Biochemist: Which surface of the target does the binder cover?

Structural biologist: A mostly helical patch on a transcriptional regulator from Eubacteriales, where hydrophobic side chains lie alongside charged ones. All structures and binding outcomes here are computed predictions, not measurements.

Biochemist: The target is: MKHNEQSQQTKQALSEALKAMMKKKPLNKITVRELVEDCGVNRKTFYYHFEDIFSLLKWTLDQEAMCMFGKYDLVSQRRDAVDFALDYISSNHDILHNIVHSIGRSELSRYFYNDIYEPIHKLVCEAVKKHSVTAEDSYQVFLSRFLTEAIAGILLDCIERDMGDRKKLAEYIAATITGAILGSLGVSK

The starting minibinder is: MTPEQEAAFEDLLEMAIDEFGDDVDPEELREIFEEALREHGGNPGIALFWAQSRYVRLLRRRLRQ

This is the structural model for those sequences.
């Protein structure tokens, strides 16, 4: 039985319907009935895969986050990773704006936290190793959390407001990450 | 509640009745919505979303399907 392939096709169809509807109306006004009618399935099928619309949204964001953060290695391709994330926000601004104004800034930030934290923490740890600095594990974690909160805030501002000069912003973000890590670890230059 | 908050609750109730019909308890839903308002700074749209999410999960669990 190809249940896993059918299951993924159903999830993807519901996800695409959700994204299409978010271009037309607020997420908080979208109903399971509308989604299943659009996809030609029934409510039982929806609830087999998802507890509610928020569960579908999380699945949708997981697929998008893999596209947004997974293409470039922040350690070796830092500028490309930042450029891609900003390009994604620009290209999907209407949907992301709808999401943040329906679920709240804090919840969206919490959702993306690990997608930002993990590559930043990896970068901090590799800088410690590369430059042979002595830094407590707790300080490495603190620095990683500090940078993650700052970056998340900047990205959420891009979603809620005008991003401005995207290339300049990407340059600033990439340079600031590098400079903050090295400076905080006591590595000159 | 403000007029905008009351309107959001009425939208929430209509959506819930459309999904669950006679299983909806309007007083219980209002309590959940008011809690969501307190949790989200009185923002009616955000409270609507989270109250809906909480109530859907509660009803589905209760109905065991």
């Amino acid at each position: 039985m190809k249940h896993n392939e059918q299951s993924q096709q159903t999830k993807q169809a519901l996800s695409e319907a959700l994204k299409a509807m978010m271009k037309k109306k607020p997420l908080n006004k979208i109903t399971v009935r509308e989604l299943v009618e659009d996809c030609g399935v029934n409510r039982k099928t929806f609830y087999y895969h998802f507890e509610d619309i928020f569960s579908l949204l999380k699945w949708t964001l997981d697929q998008e986050a893999m596209c947004m953060f997974g293409k470039y290695d922040l350690v070796s391709q830092r500028r490309d990773a930042v450029d891609f994330a900003l390009d994604y926000i620009s290209s999907n601004h209407d949907i992301l704006h709808n999401i943040v104004h329906s679920i709240g800034r804090s919840e969206l930030s919490r959702y993306f936290y690990n997608d930002i934290y993990e590559p930043i923490h990896k970068l901090v740890c590799e800088a410690v190793k590369k430059h042979s600095v002595t830094a407590e594990d707790s300080y490495q974690v603190f620095l990683s959390r500090f940078l993650t909160e700052a970056i998340a805030g900047i990205l959420l501002d891009c979603i809620e407001r005008d991003m401005g000069d995207r290339k300049k912003l990407a340059e600033y973000i990439a340079a600031t990450i590098t400079g903050a890590i090295l400076g905080s670890l006591g590595v000159s230059k | 509640m403000t007029p905008e908050q009351e309107a959001a609750f009425e939208d929430l109730l209509e959506m819930a009745i459309d999904e669950f019909g006679d299983d909806v308890d309007p007083e219980e839903l209002r309590e959940i919505f008011e809690e969501a308002l307190r949790e989200h700074g009185g923002n009616p749209g955000i409270a609507l979303f989270w109250a809906q999410s909480r109530y859907v999960r509660l009803l589905r669990r209760r109905l065991r399907q």

Does a binder with M15L, F49G and Q52R gain or lose affinity?

Structural biologist: M15, in helix 1, rests against target K29 and T31. In helix 3, F49 contacts target L27, N28, F54 and I103, while Q52 grazes target N28 and I30. The mutant loses heavily in predicted affinity, with no reliable bound pose. Removing the phenyl ring is a plausible cause, but the three mutations are not separated. The start remains the working design.

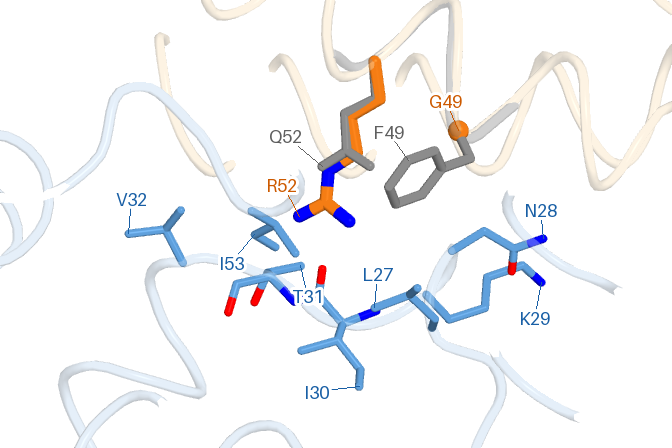
F49G and Q52R, with the mutant laid onto the earlier pose near target L27, N28 and I30, showing old side chains in gray, new ones in orange and target residues in blue. Here and below, any dashes link polar atoms that lie close in one sampled model; the description keeps to bonds found in a majority of the models.

Biochemist: How would the binder fare with L59V?

Structural biologist: L59, in helix 3, makes no lasting target contact. The mutant is predicted to bind better and becomes the working design. Valine makes none either, so contacts don't explain the gain.

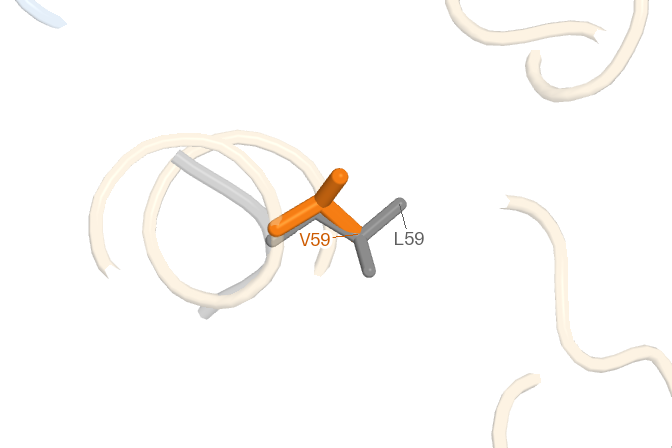
L59V, with no target residue close enough to draw.

Biochemist: Is I46F a gain, a loss or neutral?

Structural biologist: I46, in helix 3, lies against target I103 and G104. A large predicted loss. Phenylalanine keeps those neighbors and also reaches target H101 and S102, but the ring is probably too bulky to sit comfortably.

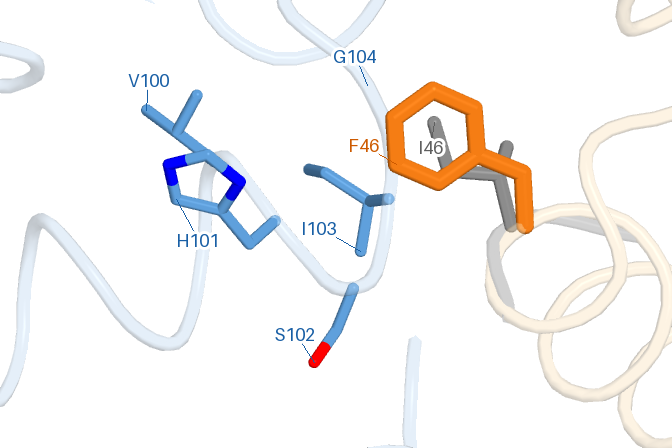
I46F beside target H101, S102, I103 and G104.

Biochemist: Is the binder worse after R64K?

Structural biologist: R64 is a loop residue without a steady target partner. No, predicted binding is about the same, and R64 stays. Lysine keeps the charge and is likewise unengaged, presumably leaving the interface undisturbed.

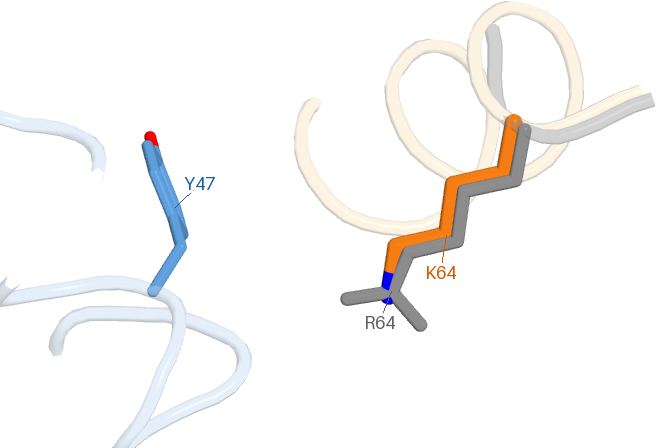
R64K, with target Y47.

Biochemist: I need something at least as good as the working design. Does F49L clear that bar?

Structural biologist: F49 nestles among target L27, N28, F54, S102 and I103. No, the mutant is predicted to fall far short, and no dependable pose emerges. Leucine is hydrophobic too, so the site seems to need the ring's size and flat face, which also fits the earlier loss involving glycine.

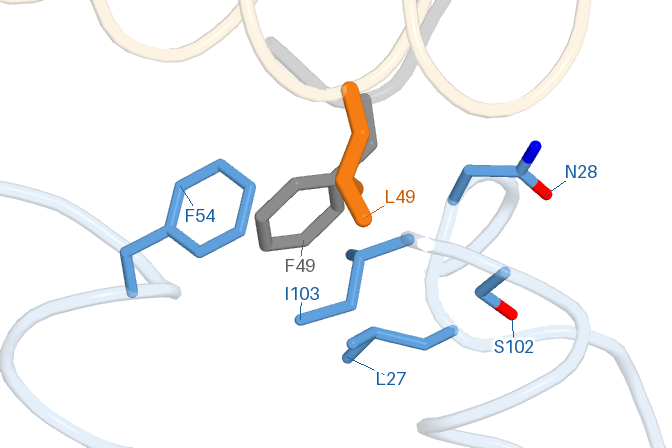
F49L among target L27, N28, F54, S102 and I103.

Biochemist: Does R57Q gain or lose affinity?

Structural biologist: R57, in helix 3, leans on target E51 and forms a salt bridge with target D52. The mutant loses predicted affinity. Glutamine hydrogen-bonds to target D52, and binder R60 picks up a salt bridge with target E51, but apparently neither makes up for the missing positive charge.

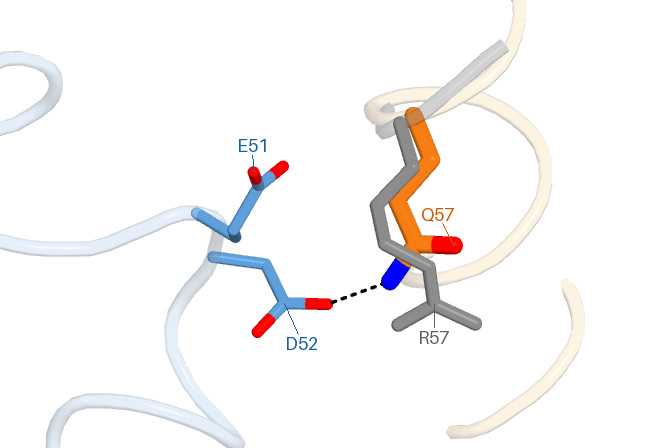
R57Q beside target E51 and D52.

Biochemist: How would R57G fare?

Structural biologist: It replaces the same arginine, against target E51 and D52, and is also expected to bind worse than the working design. Glycine holds no steady contact. Both results suggest that this acidic spot favors a positive side chain, and R57 stays.

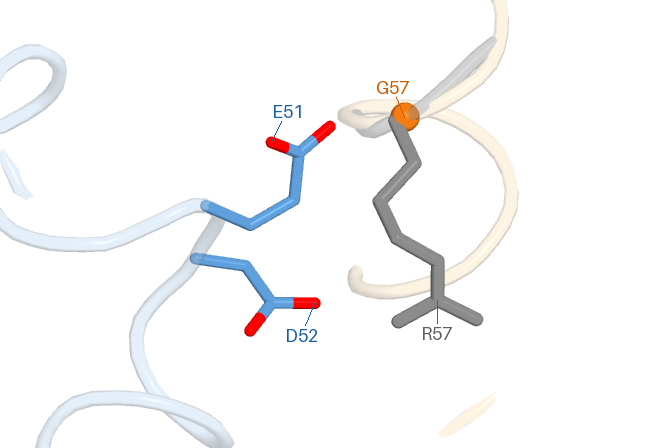
R57G beside target E51 and D52.

Biochemist: Would you label L48W gain, loss or neutral?

Structural biologist: L48, in helix 3, touches target N28 and K29. A predicted loss. Tryptophan retains only target N28, while binder M15 loses its packing against target K29 and T31, and binder D18 against target R33. The larger ring may nudge helix 1 away.

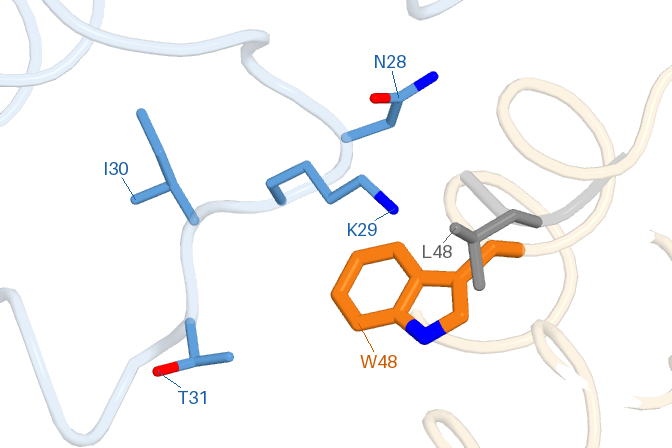
L48W near target N28, K29 and T31.

Biochemist: Is the binder worse with I46V, Q52R and V56S together?

Structural biologist: I46 contacts target I103 and G104, Q52 skims target N28, I30 and I53, and V56, also in helix 3, rests on target Y47 and D52. No, it is predicted to bind better and becomes the working design. V46 keeps the same partners, R52 hydrogen-bonds to the backbone of target I30, and S56 just brushes target Y47. Binder R60 gains a salt bridge and a hydrogen bond with target E51, though binder D18, E19 and F49 give up some contact. Tighter polar pairing may help, but this mutant cannot assign credit.

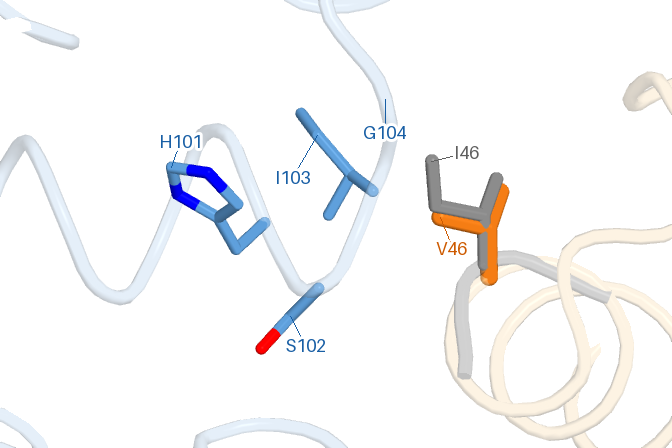
I46V near target I103 and G104.

Biochemist: Does E19M at least match that design?

Structural biologist: E19, in helix 1, lies against target R43 and hydrogen-bonds to target Y47. No, predicted binding falls far short, without a trustworthy pose. Methionine is uncharged and a poor hydrogen-bond acceptor, so it probably suits neither partner.

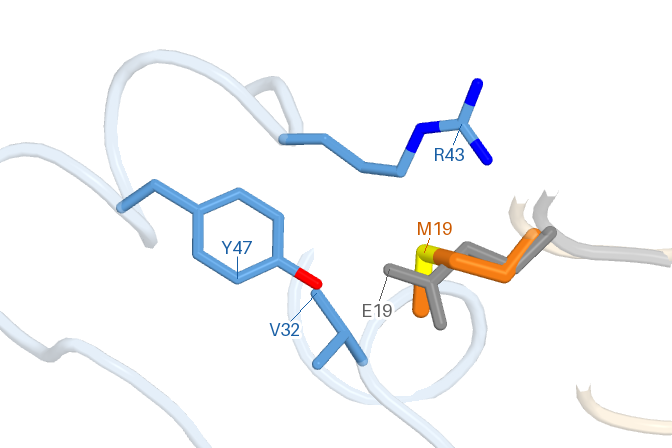
E19M near target V32, R43 and Y47.

Biochemist: Does the reversal R52Q gain or lose affinity?

Structural biologist: R52 bonds to the backbone of target I30. Neither; predicted affinity is conserved, and R52 stays. Glutamine only grazes target N28, I30 and T31, while binder L48 gains contact with target K29, and binder F49 with target S102. The arginine's hydrogen bond seems dispensable.

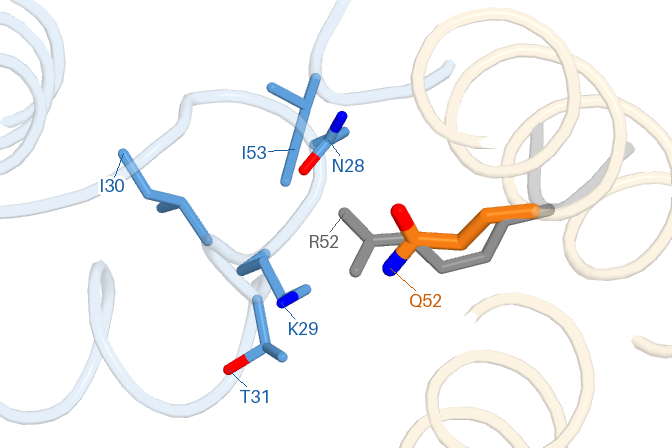
R52Q near target N28, I30 and T31.

Biochemist: And were the binder to carry V46I?

Structural biologist: V46 sits against target I103 and G104. The mutant is predicted to be on par, so valine stays. Isoleucine touches the same residues, and either apparently fits. The two neutral reversals point toward V56S as the source of the earlier gain, though it is not tested alone.

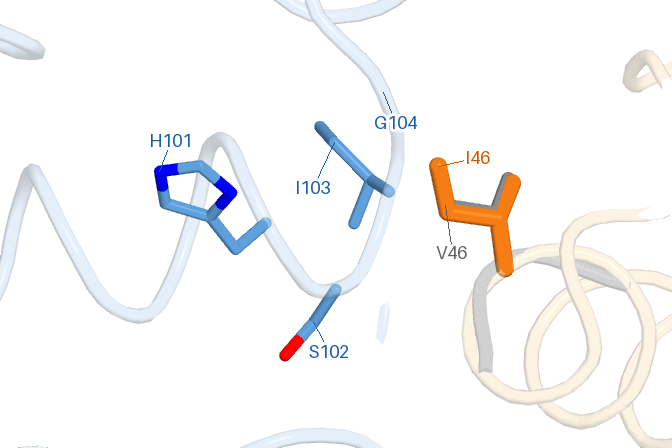
V46I near target I103 and G104.

Biochemist: Gain, loss or neutral for R60K?

Structural biologist: R60, in helix 3, rests on target Y47 and holds target E51 through a salt bridge and a hydrogen bond to its backbone. A large predicted loss. Lysine keeps the packing and hydrogen bond but loses the salt bridge. Arginine's broad guanidinium group can probably reach backbone and carboxylate together, where a single amine cannot.

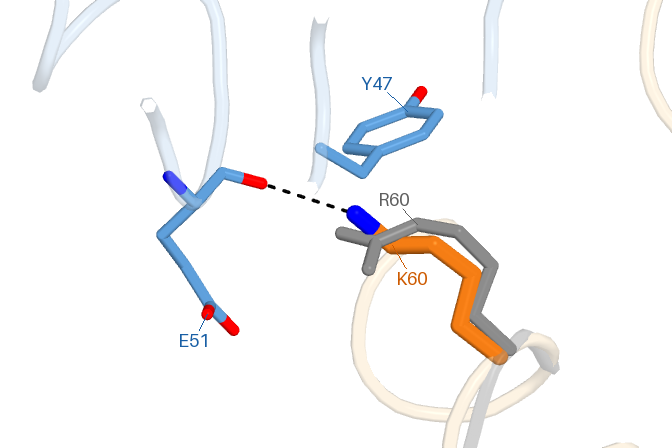
R60K beside target Y47 and E51.

Biochemist: Does L29A make a worse binder?

Structural biologist: Binder L29, in helix 2, has no persistent target contact. No, it is predicted to bind better and is carried forward. Alanine has none either, but binder L48 now touches target K29, and binder R52 hydrogen-bonds to the backbone of target L27. The helices may settle differently, so any effect looks indirect.

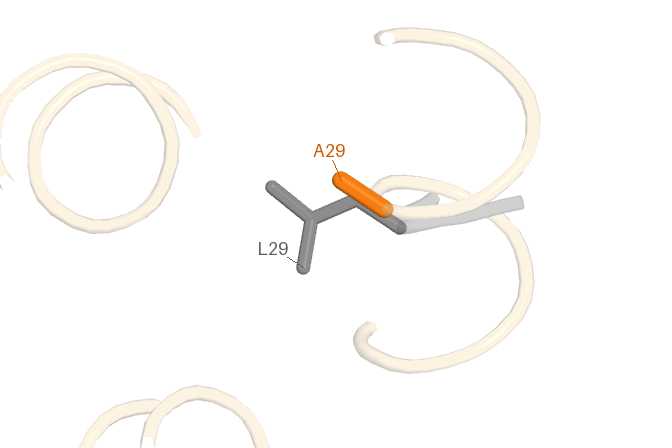
L29A, with no target residue near enough to show.

Biochemist: Does combining D11S, E19D and G45A meet the working design's standard?

Structural biologist: D11, in helix 1, forms a salt bridge with target K29. E19 packs and pairs with target R43 and hydrogen-bonds to target Y47. G45, in helix 3, makes a backbone hydrogen bond with target N28. No, the mutant is predicted to fall far short. S11 offers target K29 only a hydrogen bond, D19 keeps its salt bridge but misses target Y47, and A45 keeps the backbone bond. Binder R52 also shifts from target L27 to N28, and binder S53 loses its packing against target D52. Weaker anchoring of helix 1 is plausible, but no single mutation can be blamed.

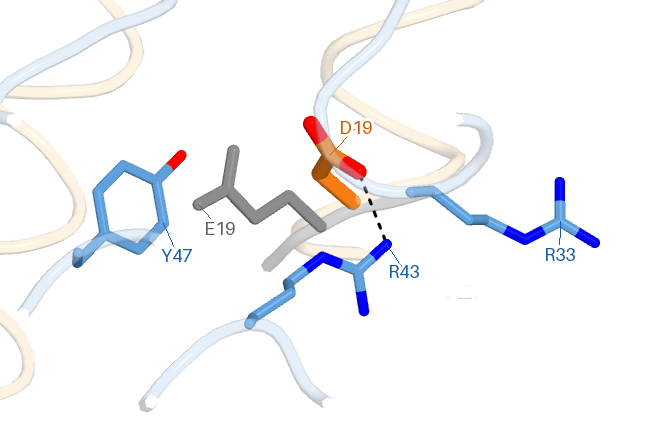
E19D near target R33, R43 and Y47.

Biochemist: Which design is best overall?

Structural biologist: The one carrying L29A, I46V, Q52R, V56S and L59V, predicted to bind far better than the start: MTPEQEAAFEDLLEMAIDEFGDDVDPEEAREIFEEALREHGGNPGVALFWARSRYSRLVRRRLRQ

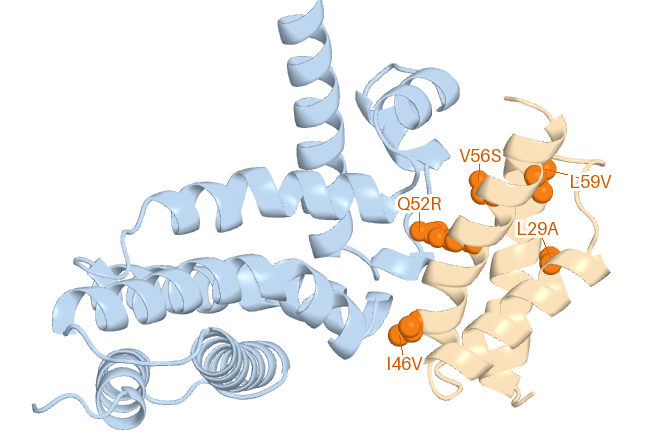
The final complex, with the target pale blue, the binder pale orange and side chains that differ from the start as orange spheres.

Biochemist: So what does this target want from a binder?

Structural biologist: The predictions favor an aromatic center, F49 beside the unvaried W50, against target F54 and I103. Nearby they prefer valine or isoleucine at binder position 46 and leucine at 48. Around these they favor matched charges: E19 facing target R43 and Y47, and R57 and R60 facing target D52 and E51. Serine at 56, which ends up hydrogen-bonded to target Y47, may help, while position 52 accepts arginine or glutamine. Away from the interface, smaller side chains at binder 29 and 59 are favored. The predictions argue against shrinking F49, putting bulky rings at 46 or 48, removing the charge at 19 or 57, and treating lysine as a substitute for R60.